The target is a MarR family winged helix-turn-helix transcriptional regulator from Micrococcales.

Target sequence: MPAPDVPVQLQLDNQLCFALYRASRAVIRSYGPVLDELGITYVQYLALLVLWQDAPLAVGAVGARLHLETSTLTPLLKRMEESGLVTRTRDPQDERRVLIDLTPQGWAMQDQARGVPEQVYSCFGLAPDEARRLHLTLTELADTLEGVTGAEDRPSAR

Starting nanobody, numbered sequentially along the chain: QVQLVESGGGLVQPGGSLRLSCAASGFTFKYRYMSWVRQAPGEGFEWVSSIAAVGKIFDGDSAKGRFTTSRDDAKNTLYLQMSNLQPEDTGVYYCATEPLWGVKPGEISWGQGTQVTVSS

All structures and binding effects here were computed rather than measured, so they may be mistaken.

The first trial combined Y31Q+L100I. The nanobody's Tyr31, in CDR1, lay against the target's Glu118, Gln119 and Ser122 and hydrogen-bonded to Gln119, while Leu100, in CDR3, rested on the target's Tyr121, Pro128 and Ala131. The variant was predicted to bind worse than the starting design. It could not be placed reliably on the target, and the loss could not be assigned to either mutation.

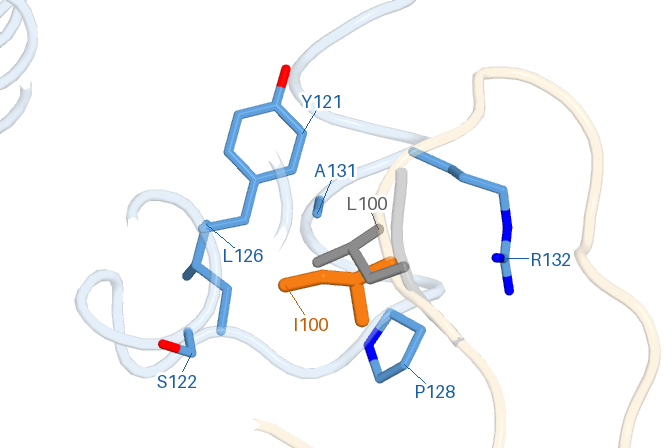
L100I beside the target's Tyr121, Pro128 and Ala131, with the old side chain in gray, the new one in orange and target residues in blue. These views use one predicted model apiece and draw its polar contacts as dashes; the text counts only contacts that most of the models share.

Trial 2 made F58P in CDR2, where the phenylalanine only grazed the target's Gly125, Ala127 and Glu130. Predicted binding stayed about the same, so the starting design remained the running best. Proline made no lasting contact, though the nanobody's Tyr33 now reached the target's Leu126. The ring at 58 apparently contributed little.

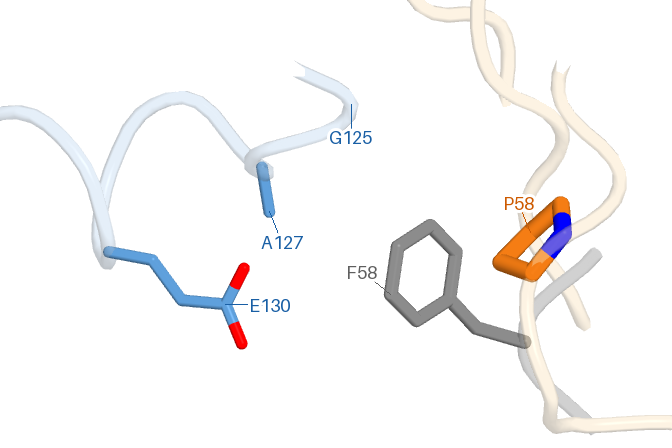
F58P with the target's Gly125, Ala127 and Glu130.

Next came T28F+Y31R, both in CDR1. Thr28 brushed the target's Glu118, and Tyr31 covered the helical patch of Glu118, Gln119 and Ser122. Together the mutations were expected to hurt badly, and no trustworthy binding mode emerged. Arginine might seem a natural partner for Glu118, but the nanobody's Arg32 already formed that salt bridge, and a second positive charge may have been a poor trade for the ring. The bulky Phe28 could also have been responsible.

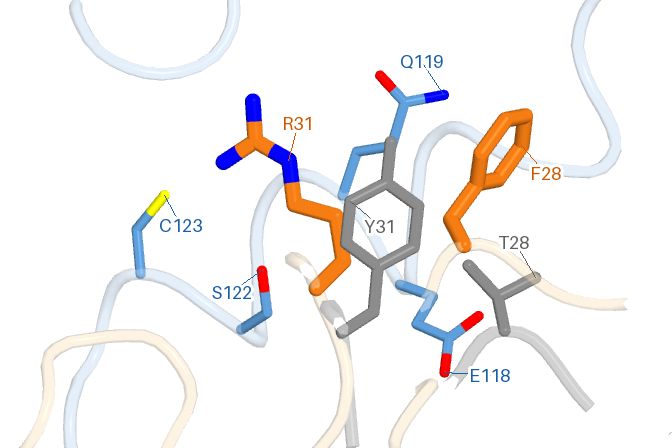
T28F+Y31R with the target's Glu118, Gln119, Ser122 and Cys123.

In trial 4, Y31L+P105I replaced the same tyrosine along with a CDR3 proline that leaned on the target's Arg132. This design was predicted to bind worse, and its position on the target was uncertain. Leucine cannot supply tyrosine's hydrogen bond, and removing a proline can loosen a loop, so either might have mattered.

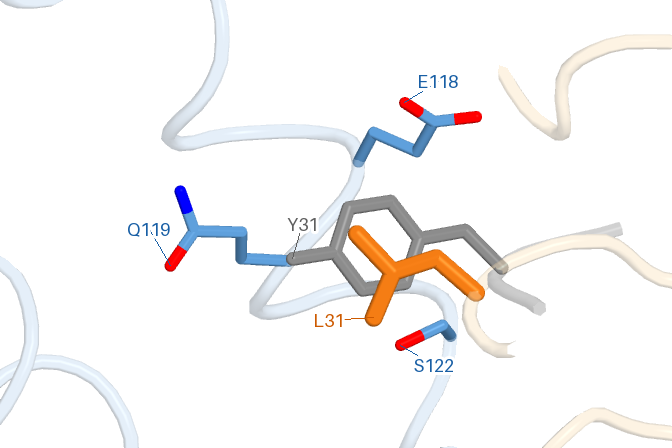
Y31L with the target's Glu118, Gln119 and Ser122.

Y31I+L100Q followed, again altering the residue on the target's Gln119 and the one on its Tyr121, Pro128 and Ala131. The pair was expected to make little difference and was not kept. Ile31 held on to Glu118 and Ser122 but lost Gln119, while Gln100 touched Pro128 and hydrogen-bonded to the backbone of the target's Leu126. The nanobody's Val103 traded the target's Leu136 for Arg132, which Pro105 released. The new hydrogen bond may have offset the losses; in this pairing, at least, Tyr31 was replaceable.

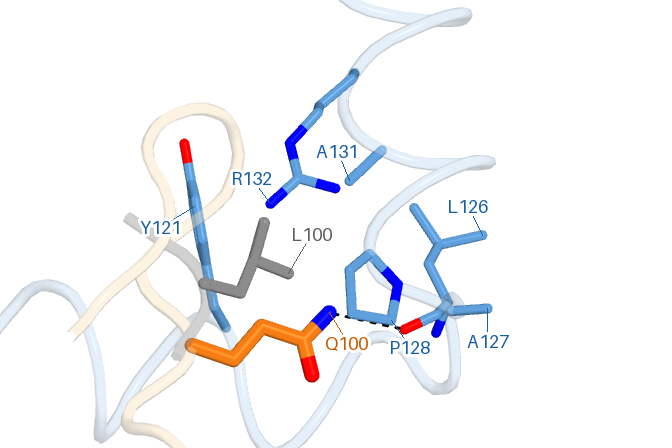
L100Q with the target's Tyr121, Leu126, Pro128 and Ala131.

Trial 6 tested E98L alone. This CDR3 glutamate sat against the target's Pro128 and formed a salt bridge with its Arg132. The mutant was predicted to bind much worse and had no dependable placement. Leucine is similar in size but uncharged, which suggested that the pairing with Arg132 was an important anchor.

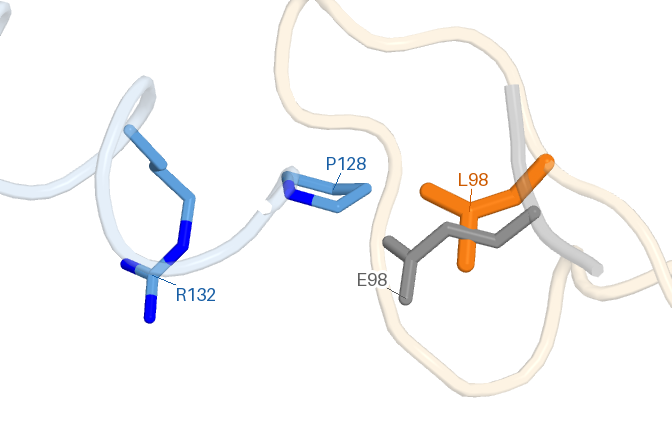
E98L with the target's Pro128 and Arg132.

Y33M changed the CDR1 tyrosine that rested on Ala127 and Pro128, where a target loop runs into a helix. The mutation was expected to hurt, and the complex could not be modelled with confidence. Aromatic rings stack well against proline, and a flexible methionine probably could not offer the same flat surface.

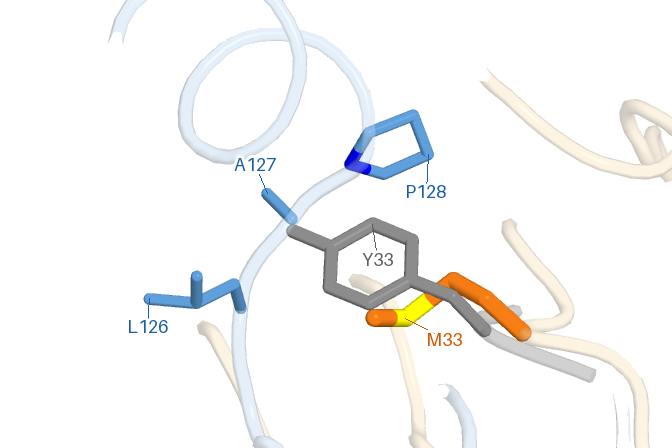
Y33M with the target's Leu126, Ala127 and Pro128.

Trial 8 paired L100I+W101Y in CDR3. Leu100 contacted the target's Tyr121, Pro128 and Ala131, whereas Trp101 only skimmed Tyr121. This variant was predicted to bind better and became the running best. Ile100 kept the leucine's partners, and Tyr101 made no persistent contact. Elsewhere, the nanobody's Tyr33 reached the target's Leu126, and the backbone of Val103 hydrogen-bonded to the target's His135. The loop may have settled more snugly, though neither mutation could be credited alone. The return of L100I also cast suspicion on Y31Q in the first trial.

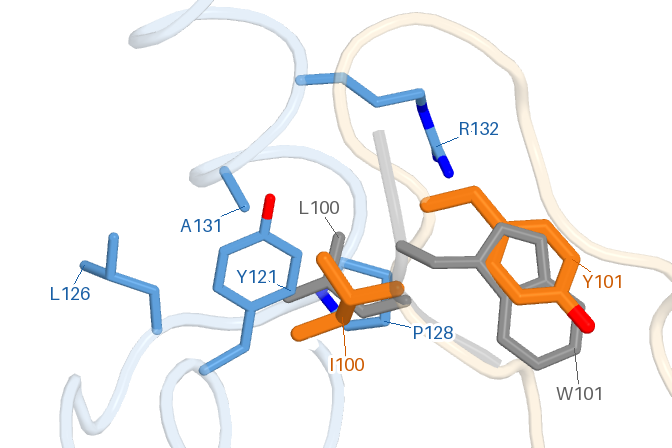
L100I+W101Y with the target's Tyr121, Pro128 and Ala131.

On that background came A52V+G102D. Ala52, in CDR2, sat against the target's Gly125, and Gly102, in CDR3, lightly touched its Tyr121, Arg132 and His135. Far worse binding was predicted. Val52 only brushed Gly125 and Leu126, Asp102 only brushed Arg132, and the newly gained contacts of Tyr33 and Val103 disappeared. A branched valine may have been too large so near the target's backbone, or CDR3 may have needed glycine's flexibility.

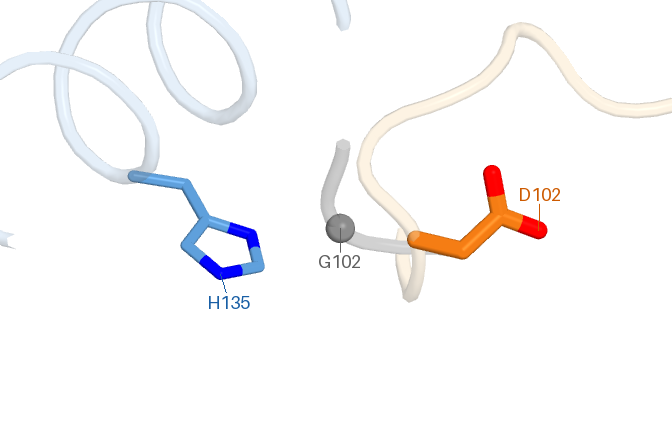
G102D with the target's His135.

Trial 10 made V103E. The valine lay on the target's His135 and Leu136, with its backbone hydrogen-bonded to His135. The mutation was expected neither to help nor to hurt, and it was not carried forward. Glu103 found no stable partner, but in a shifted pose the nanobody's Pro99 backbone hydrogen-bonded to the target's Arg132, Ile100 touched the same arginine, and Tyr101 met the target's Pro117. These contacts plausibly made up for the valine's.

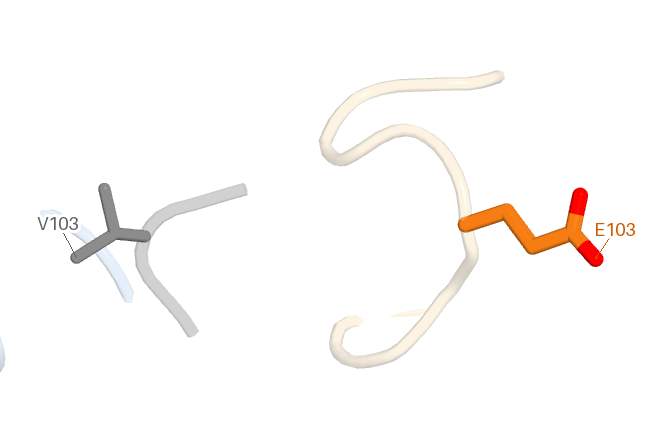
V103E, with the old binder laid onto the new pose and no target residue near enough to draw.

Y31N+K104F replaced the tyrosine on the target's Glu118, Gln119 and Ser122, plus a CDR3 lysine at the fringe of its Arg132. The design was predicted to bind far worse, with no convincing docked arrangement. Asparagine can hydrogen-bond but covers much less surface than tyrosine, a possible cause that could not be separated from the new phenylalanine.

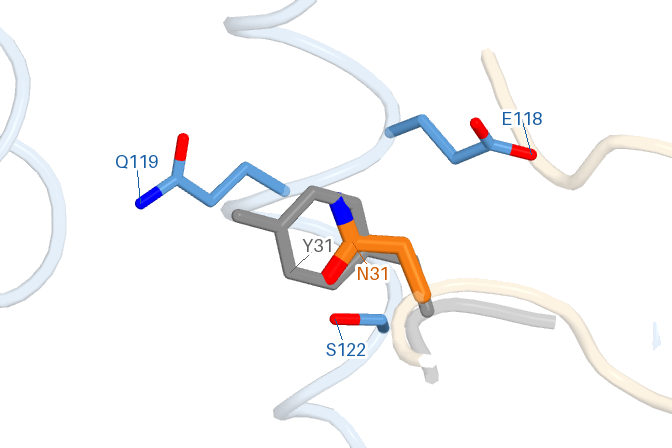
Y31N with the target's Glu118, Gln119 and Ser122.

Trial 12 introduced G106D at a CDR3 glycine in faint contact with the target's Arg132. It was expected to hurt. Aspartate stayed at the arginine's edge without forming a salt bridge. Meanwhile Tyr33 lost the target's Leu126, Ile100 lost Ala131, and Val103 lost its hydrogen bond to His135, hinting that the glycine helped shape the loop.

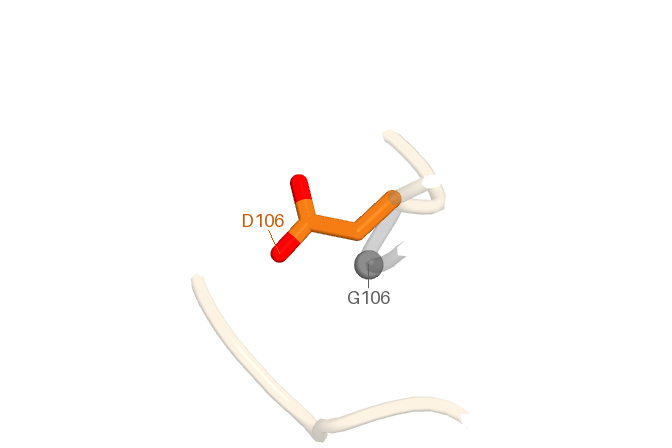
G106D, with no target residue near enough to draw.

Y33F removed just the hydroxyl from the ring lying across the target's Leu126, Ala127 and Pro128. The mutant was predicted to bind better and took over as the running best. Phenylalanine had the same partners, so the contacts alone did not explain the gain. Given the methionine result, a reasonable inference was that this nonpolar patch suited a ring and had little use for a polar group on it.

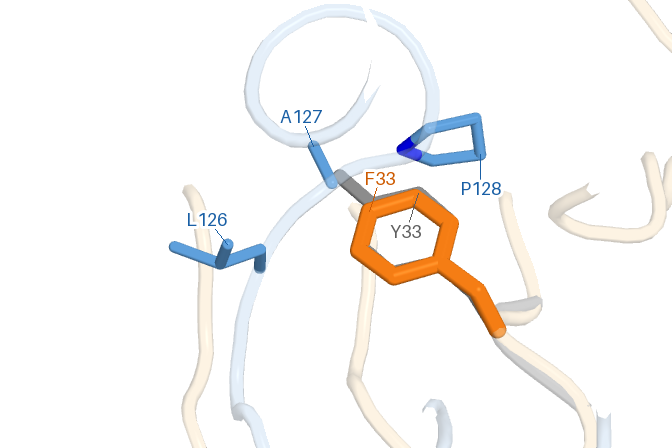
Y33F with the target's Leu126, Ala127 and Pro128.

Trial 14, Y31G+F33M, altered both Tyr31 on the target's Glu118, Gln119 and Ser122 and Phe33 on its Leu126 to Pro128 stretch. The combination was expected to hurt greatly, and no reliable complex was obtained. Glycine leaves no side chain to cover the helix, and methionine at 33 had already fared poorly alone, so both probably contributed.

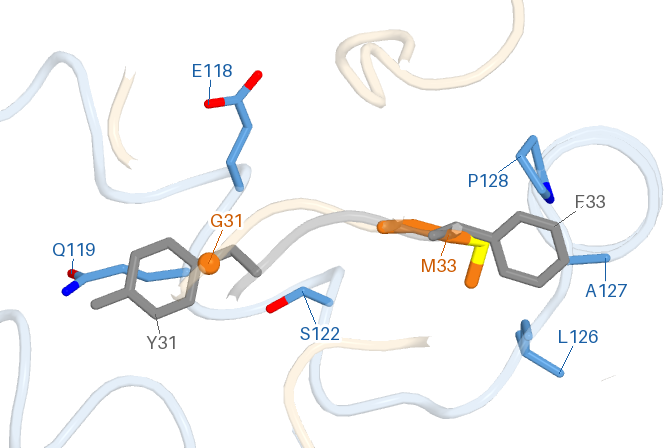
Y31G+F33M with the target's Glu118, Gln119, Ser122, Leu126, Ala127 and Pro128.

A52S+V103E changed the alanine against the target's Gly125 and the valine on its His135 and Leu136. Predicted binding was essentially unchanged, and the running best stood. Ser52 stayed on Gly125, consistent with a site that accepts small side chains. This time Glu103 kept the valine's contacts, including the backbone hydrogen bond, which needs no particular side chain.

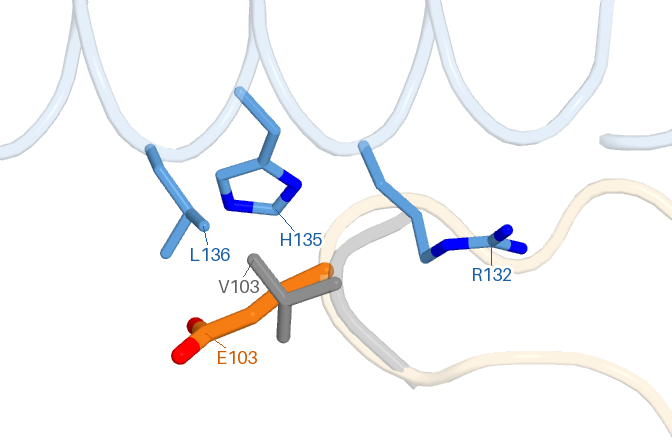
V103E with the target's Arg132, His135 and Leu136.

Trial 16 revisited G106D, now with Phe33 in place and the glycine still just grazing the target's Arg132. Once more the variant was predicted to bind worse. Asp106 had no consistent contact, and nothing else in the interface accounted for the drop. The cost may have lain in loop conformation, or in the negative charge itself.

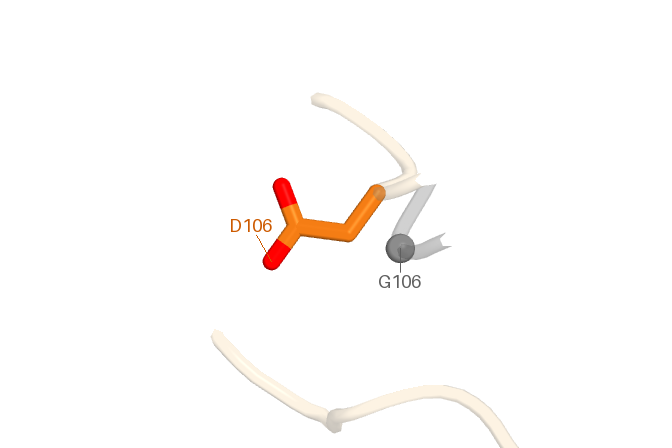
G106D, again with no target residue within drawing range.

F33M+G106P replaced the ring on the target's Leu126, Ala127 and Pro128 together with that glycine near Arg132. The predicted binding was much worse, and the nanobody had no well-defined position. Methionine had been unfavorable at 33 before, and proline restricts the backbone where glycine frees it, but their shares of the loss were unknown.

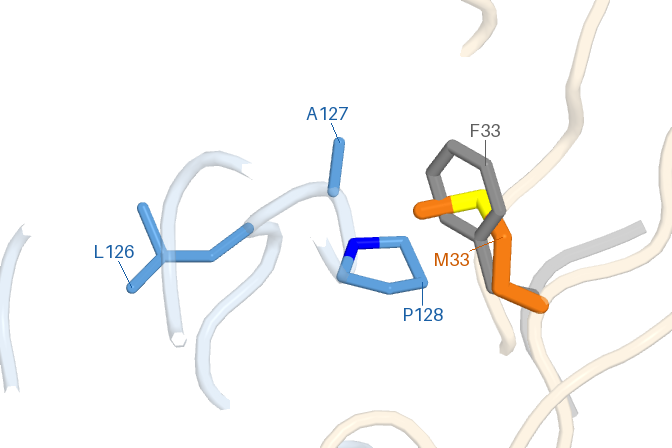
F33M with the target's Leu126, Ala127 and Pro128.

Trial 18 combined P99S+V103E in CDR3. Pro99 made only glancing contact with the target's Glu118, and Val103 lay on its His135 and Leu136. The pair was expected to help, giving a new running best. Ser99 had no regular partner, but Glu103 now formed a salt bridge with the target's Arg114, and Tyr101 settled against its Pro117 and Tyr121. Pro105 left Arg132, and the nanobody's Glu98 came close to the like-charged Asp129 of the target. Since V103E had been neutral twice, removing the proline may have let the loop reach Arg114, although P99S was never tested alone.

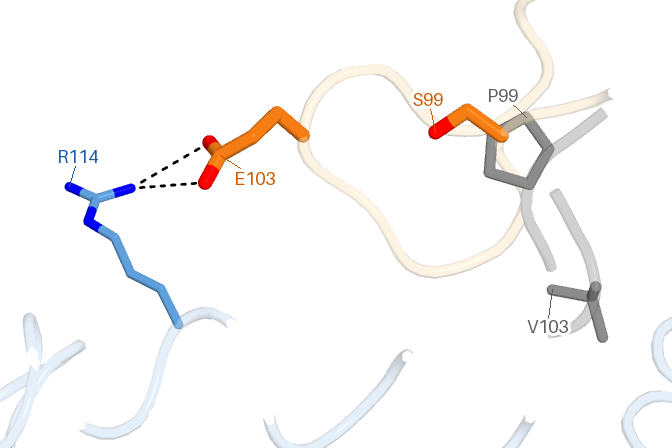
P99S+V103E with the target's Arg114, the old binder laid onto the new pose.

That design was the best overall, carrying Y33F+P99S+L100I+W101Y+V103E. It was predicted to bind far better than the start, with moderate confidence in the modelled interface.

Final sequence: QVQLVESGGGLVQPGGSLRLSCAASGFTFKYRFMSWVRQAPGEGFEWVSSIAAVGKIFDGDSAKGRFTTSRDDAKNTLYLQMSNLQPEDTGVYYCATESIYGEKPGEISWGQGTQVTVSS

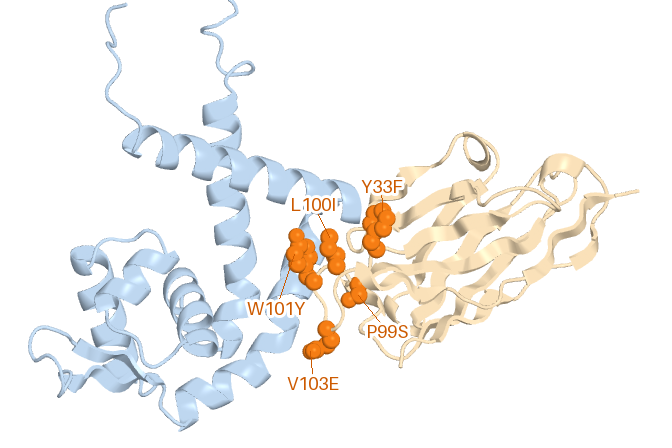
The final complex, with the target in pale blue, the binder in pale orange and side chains that differ from the start as orange spheres.

For this target, the predictions favored an aromatic ring at nanobody position 33, preferably phenylalanine, over the target's Leu126, Ala127 and Pro128, and a glutamate at 98 to pair with its Arg132. These positions had the clearest support from single mutations. On the target helix bearing Glu118, Gln119 and Ser122, tyrosine was the safest choice at 31, with Arg32 beside it bridging to Glu118. Every replacement of Tyr31 came with a second mutation, and only the design with isoleucine broke even. In CDR2, a small residue at 52 suited the target's Gly125, while Ala53 and Val54, neither of them varied, covered its Ser122 and Cys123.

In CDR3, the favored arrangement put isoleucine at 100 against the target's Tyr121 and Pro128, tyrosine at 101 against its Pro117, Glu118 and Tyr121, and glutamate at 103 opposite its Arg114, a pairing seen only with serine at 99. The predictions argued against methionine at 33, removing the charge at 98, and swapping Gly106 for aspartate. Less firmly, because they were tried only in pairs, they also discouraged valine at 52, aspartate at 102 and proline at 106.